The target was a RidA family protein from an Alphaproteobacteria bacterium: MAAEKTVIRDPRVPETGGPFNLCVTYNGYVYVSGLPPFQEDFCEGLRAAREQGLPLPKYERKSIEEEAEIVMNHLKWLLESAGSGLEHLLKVVVWLRDQSEQARFDKVYRRYFPDAECLPTRTRMQAGGTPFDCGLEIDAIGYIPGAHG

The starting design was a 90-residue minibinder: GFNLSPNTRMAYVISSNHAVVLSEIDGQSYVQLIDKKGNVLDSIRADEDGFDVVIDLIDDSGKTLEELENMSDEEMQAFIKEVFAKIQGP

Backbone model:
């Protein structure tokens, strides 16, 4: 049987109604879309506005610490639902709206990795813009243990 | 993590213990309730549209994420059997 693409959905990670899936797996790898710090209340409004062709809702920022926790928890849940986990990440890309918040972001981020060998490779940069001017977005690639060894 | 078969096209992971999947087996599509180990607890013949309707019905059921997380296999089977009955028609 050839490897097949699987779409992974998790009710704890809200969808925005855009033309993309949040998480797909293929050939033992997990690909996670750039995750903004959006919770269900905002996402519900965004989906409804998109369906109706109405003006999109405004996002109100939280602290970078709160936004990072939301994104890291969403990432963790999608990876676990895919049969993976944060310890199986290979690559992370961190897009900060404001790079002056980098140290505060990293204090939250490092709590999700108990050992240095669990840390993935990483790119971190300041974005020219983020969805709805949110504080960050993270995308990631990981592997599914057992599929490779 | 969930033990998904290679035939799985889509998975909606309801809780740490249960998921609803869209599977393709020998050219036929099924919507199935599975446990964490990949054991099939219930199954119906349905396509991607049926899968989407099942997800909508689960989301609209009024059950909280905590309630879903705490369901036993028997409770989840009973709940999903009612959901599956709604998409199979009269």
């Amino acid at each position: 049987m050839a490897a097949e693409k699987t779409v992974i959905r998790d009710p704890r990670v809200p969808e925005t109604g855009g033309p993309f899936n949040l998480c797909v797996t293929y050939n033992g790898y997990v690909y996670v879309s750039g995750l903004p710090p959006f919770q269900e209340d905002f996402c519900e409004g965004l989906r409804a506005a998109r369906e109706q062709g109405l003006p999109l809702p405004k996002y109100e920022r939280k602290s970078i610490e709160e936004e990072a926790e939301i994104v890291m928890n969403h990432l963790k849940w999608l990876l676990e639902s895919a049969g993976s986990g944060l310890e199986h990440l290979l690559k992370v890309v961190v897009w900060l709206r404001d790079q002056s918040e980098q140290a505060r972001f990293d204090k939250v981020y490092r709590r999700y990795f108990p050992d240095a060998e669990c840390l993935p490779t990483r790119t971190r940069m300041q974005a020219g813009g983020t969805p709805f001017d949110c504080g960050l977005e993270i995308d990631a690639i990981g592997y599914i243990p057992g599929a490779h060894g | 993590g969930f033990n998904l078969s290679p035939n799985t096209r889509m998975a909606y992971v309801i809780s740490s213990n249960h998921a609803v999947v869209l599977s393709e087996i020998d050219g036929q599509s099924y919507v199935q309730l599975i446990d964490k180990k990949g054991n099939v607890l219930d199954s119906i013949r349905a396509d991607e549209d049926g899968f989407d309707v099942v997800i909508d019905l689960i989301d609209d059921s009024g059950k909280t994420l905590e309630e879903l997380e705490n369901m036993s296999d028997e409770e989840m089977q009973a709940f999903i059997k009612e959901v599956f009955a709604k998409i199979q028609g009269p």

The site lay mainly near the target's N-terminus, on the strand from T6 to R9 and the loop residues E4, K5, D10, P11, R12 and E15. It also included the helical residues R47 and S81 and the loop residue G83. Every structure and binding outcome here was computed rather than measured. Each mutant was compared with the parent sequence, meaning the best design up to that point.

## Mutant 1: position 9

The first mutation was R to E at position 9, in the binder's first strand. The starting design had no reliable pose, so its arginine had no assignable contacts. Compared with the parent sequence, the mutant showed a loss of predicted affinity. It also lacked a reliable pose, leaving the loss unexplained.

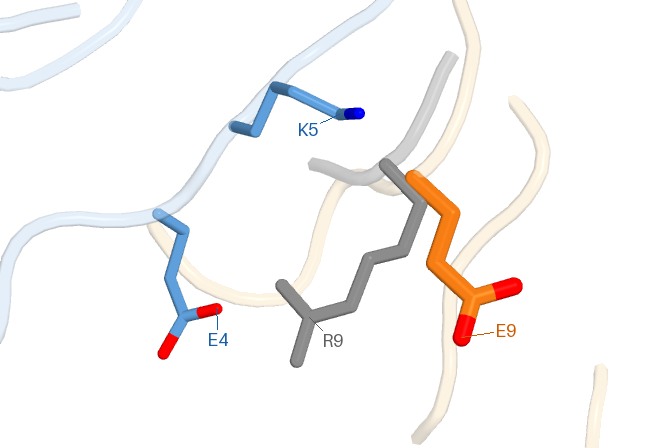
R to E at binder position 9 near target E4 and K5, with the old side chain gray, the new one orange and target residues blue. Only one of the repeated predictions is pictured each time, with dashes for its possible hydrogen bonds; a bond that most other predictions lack is treated as absent in the text.

## Mutant 2: position 13

V to E at position 13 put a charge on the same strand, replacing a valine with no known contacts. Modelled binding moved downward. No trustworthy pose emerged to show why.

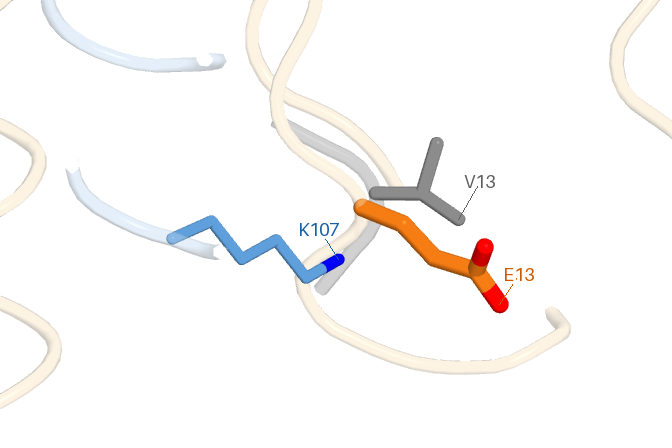
V to E at binder position 13 with target K107, the old binder laid onto the new pose.

## Mutant 3: positions 10 and 55

This mutant combined M to E at position 10, in the first strand, with I to K at position 55, in the first helix. Neither old residue had established contacts. Predicted engagement of the target waned. The pose remained uncertain, and neither mutation could be singled out.

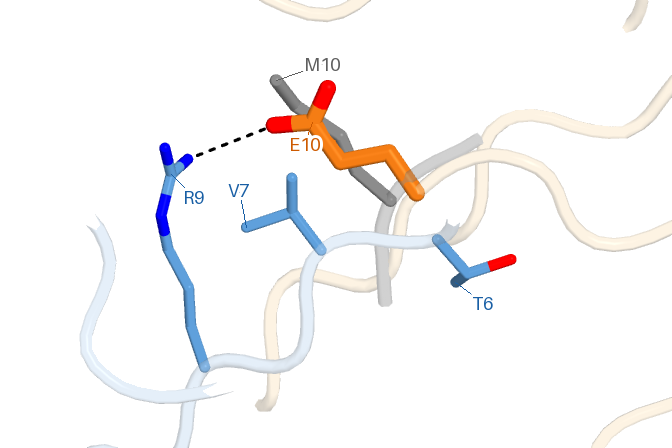
M to E at binder position 10, with target T6, V7 and R9.

## Mutant 4: positions 12 and 14

Y to F at position 12 and I to F at position 14 replaced strand residues whose partners were unknown. Computed binding trailed that of the parent sequence. Without a dependable pose, contacts offered no explanation, and the starting design remained the parent.

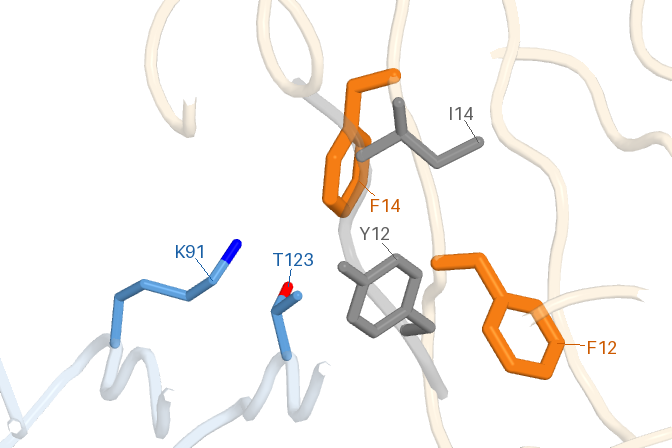
Y to F at binder position 12 and I to F at 14, with target K91 and T123, the old binder laid onto the new pose.

## Mutant 5: positions 10 and 65

M to E at position 10 was paired with L to Y at position 65, in the second helix. Neither old residue had assignable contacts. Introducing the pair raised predicted binding greatly, and this became the parent sequence.

A credible pose appeared. Binder E10 lay against target V7 and formed a salt bridge with target R9, while binder Y65 rested on target P11 and R12 and hydrogen-bonded to R12. An acid complements arginine, and aromatic rings pack well on proline, so both plausibly helped, though this mutant could not separate them.

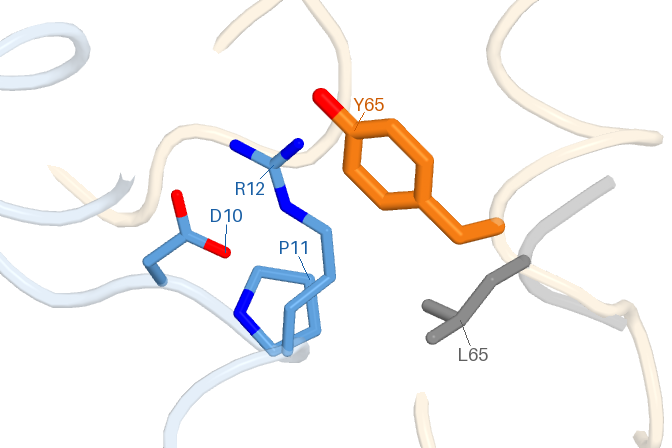
L to Y at binder position 65, with target D10, P11 and R12.

## Mutant 6: positions 8 and 51

The mutations were T to H at position 8, in a loop, and F to D at position 51, in the first helix. Binder T8 had packed against target T6 and made a backbone hydrogen bond to it, while F51 had grazed target R9. The model rated the pair a likely setback.

H8 kept the hydrogen bond but lost the packing, D51 found no stable partner, and binder E10 gained packing on target R9. Either mutation could have been responsible.

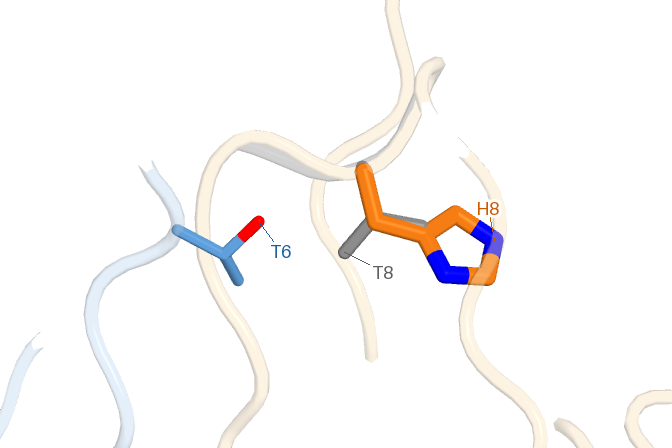
T to H at binder position 8, with target T6.

## Mutant 7: position 6

P to L at position 6 replaced a loop proline that leaned on target M1. The mutant showed essentially no change in predicted affinity and was not kept. Leucine also leaned on M1, suggesting that either nonpolar side chain could serve.

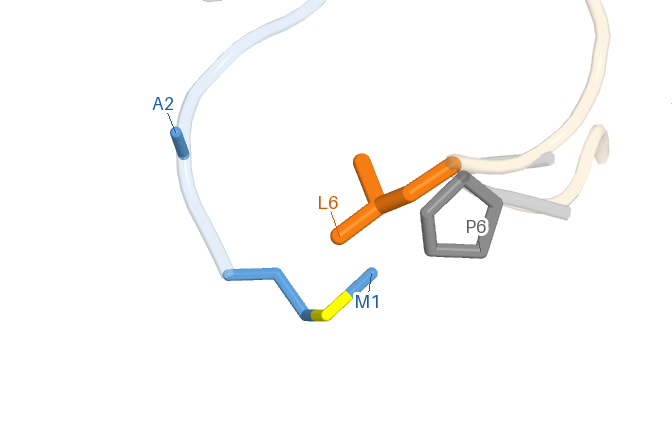
P to L at binder position 6, with target M1 and A2.

## Mutant 8: positions 1 and 13

G to T at position 1 came with V to Y at position 13. Binder G1 had brushed target E80 and G83, whereas V13 had paired its backbone with target R9 and packed against S81. Modelled binding moved sharply downward, and the pose became unreliable. Tyrosine may have been too bulky beside S81, although the mutation at position 1 could also have contributed.

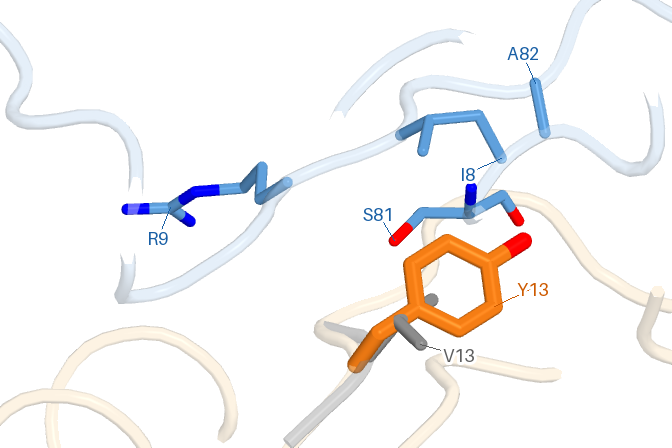
V to Y at binder position 13, with target I8, R9, S81 and A82, the mutant laid onto the earlier design's pose.

## Mutant 9: positions 37 and 65

This mutant carried K to E at position 37 and Y to E at position 65. The loop lysine had no lasting target contact, while the tyrosine had covered target P11 and R12 and hydrogen-bonded to R12. Predicted engagement waned severely, and no reliable pose remained. Losing the ring seemed the likelier cause, though it was not isolated here.

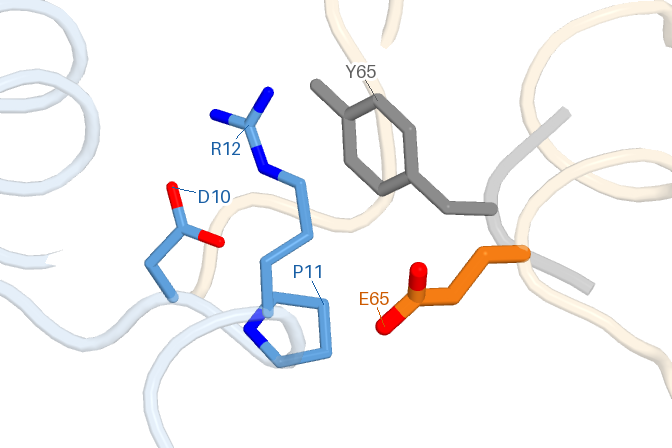
Y to E at binder position 65, with target D10, P11 and R12.

## Mutant 10: position 65

Y to A at position 65 altered only that tyrosine, the partner of target P11 and R12. Computed binding trailed far behind the parent sequence, with no dependable pose. A methyl group presumably could not replace the ring's broad surface or its hydroxyl.

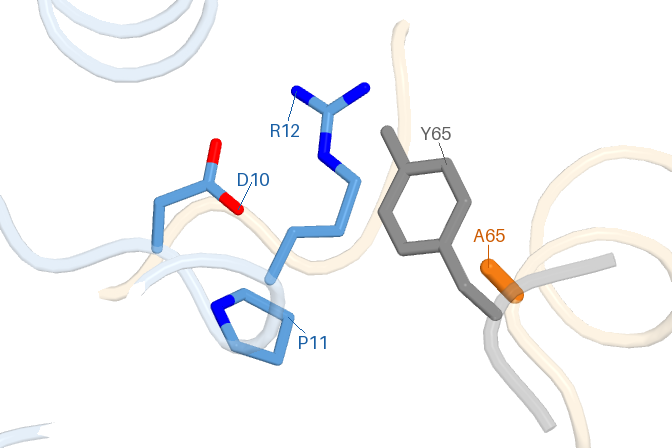
Y to A at binder position 65, with target D10, P11 and R12.

## Mutant 11: positions 6 and 11

P to V at position 6 accompanied A to R at position 11. Binder P6 had touched target M1, and A11 had made backbone hydrogen bonds with target V7 and R9. Introducing the pair lowered predicted binding greatly and left the pose uncertain. Since position 6 had tolerated leucine, the likelier cause was a long arginine crowding the paired strands.

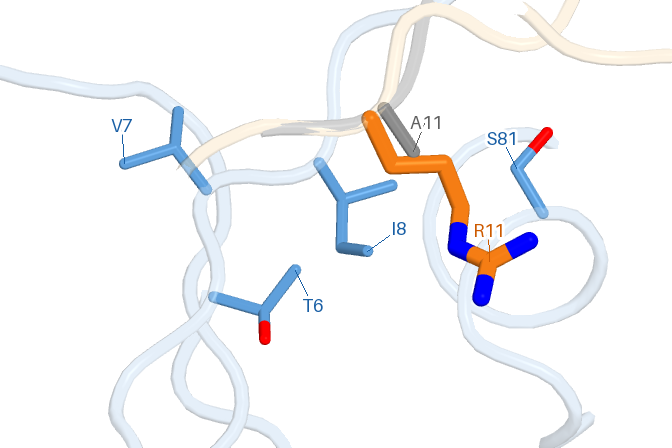
A to R at binder position 11, with target T6, V7, I8 and S81.

## Mutant 12: positions 6 and 59

P to A at position 6 was combined with D to R at position 59, in the first helix. The proline had rested on target M1, and the aspartate had only skimmed target P11. The model rated this a likely improvement, and it became the parent sequence.

Binder A6 lightly touched target E4. Binder R59 formed a salt bridge with target E15, while also lying near the like charges of target R9 and R47, and Y65 lost its hydrogen bond to target R12. The bridge may have outweighed these costs, but neither mutation was tested alone.

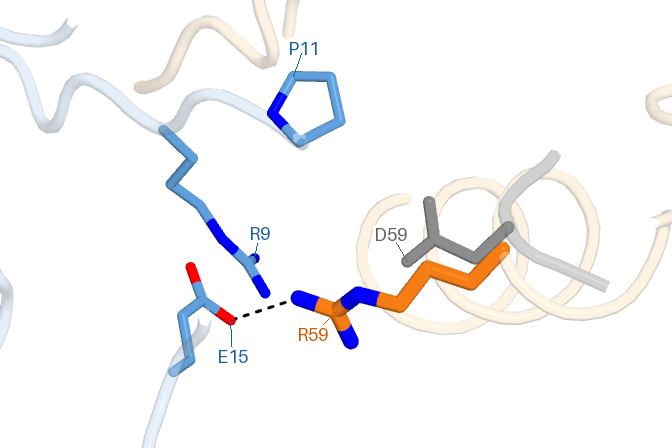
D to R at binder position 59, with target R9, P11 and E15.

## Mutant 13: position 13

V to P at position 13 replaced the valine that paired with the backbone of target R9 and lay against S81. The mutant showed a large loss of predicted affinity and had no reliable pose. Proline lacks an amide hydrogen and distorts strands, so it probably disrupted the pairing.

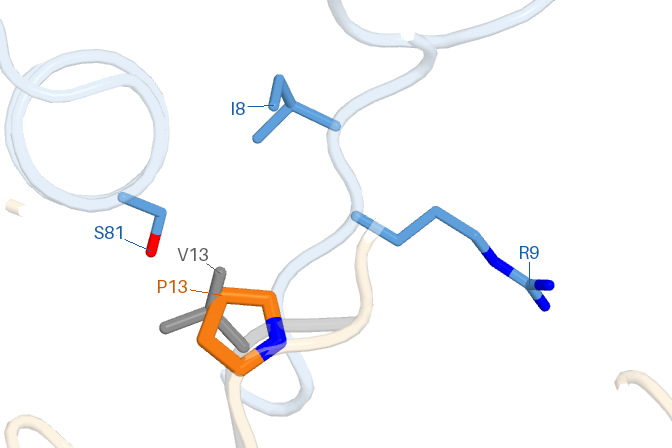
V to P at binder position 13, with target I8, R9 and S81.

## Mutant 14: position 65

Y to L at position 65 restored the starting residue in place of the tyrosine packed against target P11 and R12. Modelled binding moved steeply downward. Leucine touched the same residues, so contacts alone did not explain the drop. Together with the alanine and glutamate mutants, this suggested that the broad, flat ring mattered, even without its hydrogen bond.

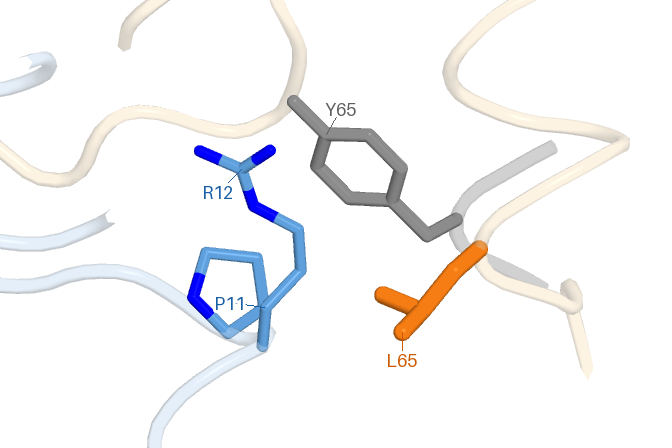
Y to L at binder position 65, with target P11 and R12.

## Mutant 15: position 51

F to L at position 51 replaced the phenylalanine that grazed target R9. Predicted engagement intensified, and this became the parent sequence. L51 made no persistent target contact, so the interface did not account for the gain. Leucine may have suited the binder's own helix better.

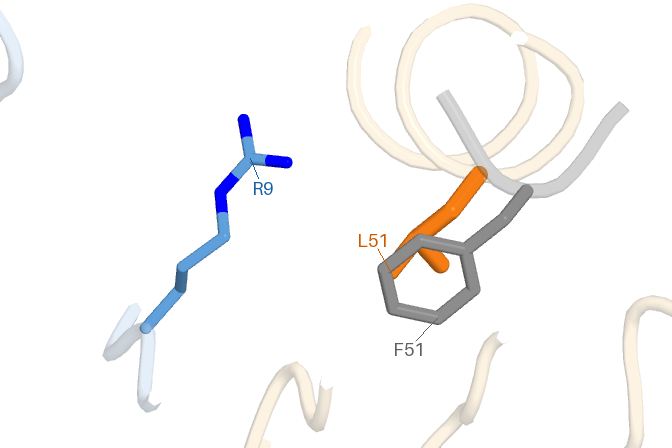
F to L at binder position 51, with target R9.

## Mutant 16: positions 4 and 10

L to N at position 4 came with E to R at position 10. Binder L4, in a loop, had brushed target T6, while E10 had packed on target V7 and formed a salt bridge with target R9. Computed binding fell far short of the parent's, and the pose became unreliable. Repulsion between the new arginine and target R9 was a plausible cause, though N4 could have contributed.

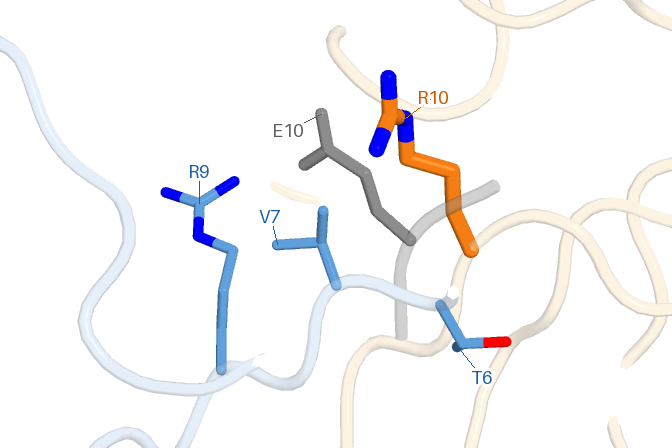
E to R at binder position 10, with target T6, V7 and R9.

## Mutant 17: positions 10 and 11

E to D at position 10 was paired with A to L at position 11. Both old residues had engaged target V7 and R9, the glutamate through packing and a salt bridge, the alanine through its backbone. Introducing the pair lowered predicted binding greatly, leaving no trustworthy pose. The shorter acid, the bulkier leucine or both could have disturbed the strand.

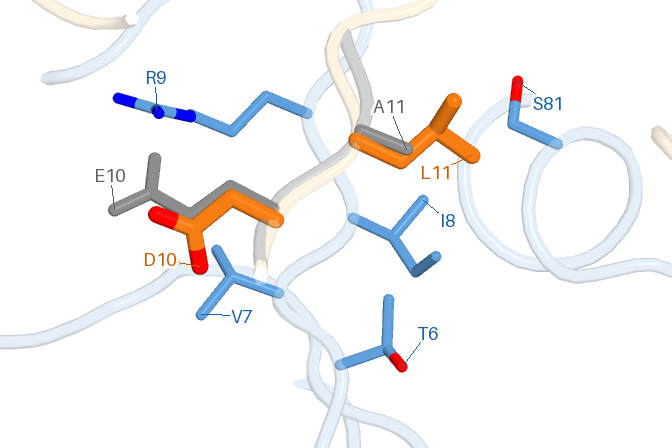
A to L at binder position 11 and E to D at 10, with target T6, V7, I8, R9 and S81.

## Mutant 18: position 10

E to D at position 10 alone shortened the acid that met target V7 and R9. The model rated it a major setback. D10 kept both the packing and the salt bridge, and binder R59 no longer sat close to target R9, so the contacts did not explain the loss. Glutamate's extra methylene may have allowed better geometry.

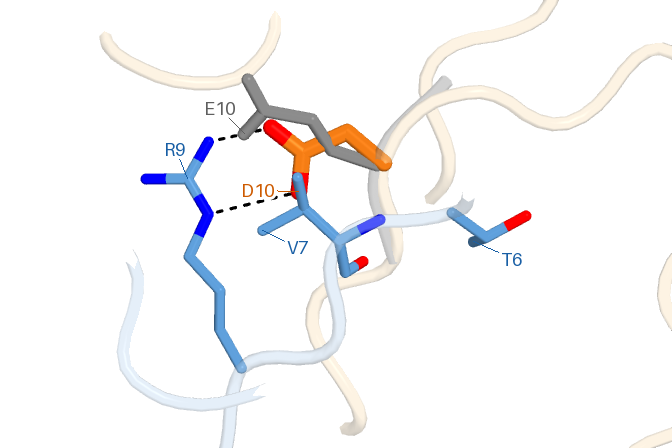
E to D at binder position 10, with target T6, V7 and R9.

## The best design and what the target favored

Mutant 15 was the best design, with a confidently modelled interface and far better predicted binding than the start. It carried P to A at position 6, M to E at 10, F to L at 51, D to R at 59 and L to Y at 65.

Its sequence was: GFNLSANTREAYVISSNHAVVLSEIDGQSYVQLIDKKGNVLDSIRADEDGLDVVIDLIRDSGKTYEELENMSDEEMQAFIKEVFAKIQGP

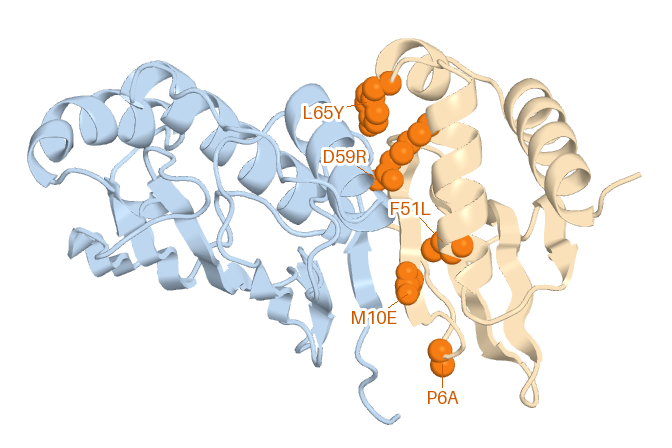
The whole final complex, with the target pale blue, the binder pale orange and side chains that differ from the start as orange spheres.

The predictions favored a binder strand that paired with the target's, through the backbones of binder R9, A11 and V13 against target V7 and R9. Target R9 was the hub, forming salt bridges with binder E10 and D52 and packing against binder Y12 and I55.

The clearest side-chain preferences were glutamate at binder position 10, where negative charge alone was not enough, and tyrosine at 65, covering target P11 and R12. Leucine was favored over phenylalanine at 51. Arginine at 59, reaching target E15, and a small alanine at 11 had support only from double mutants, while valine at 13 appeared to suit target S81.

The predictions argued against proline or glutamate at 13, aspartate at 10, and alanine or leucine at 65. Less directly, they discouraged positive charge at 10, glutamate at 65 and bulky side chains at 11 or 13.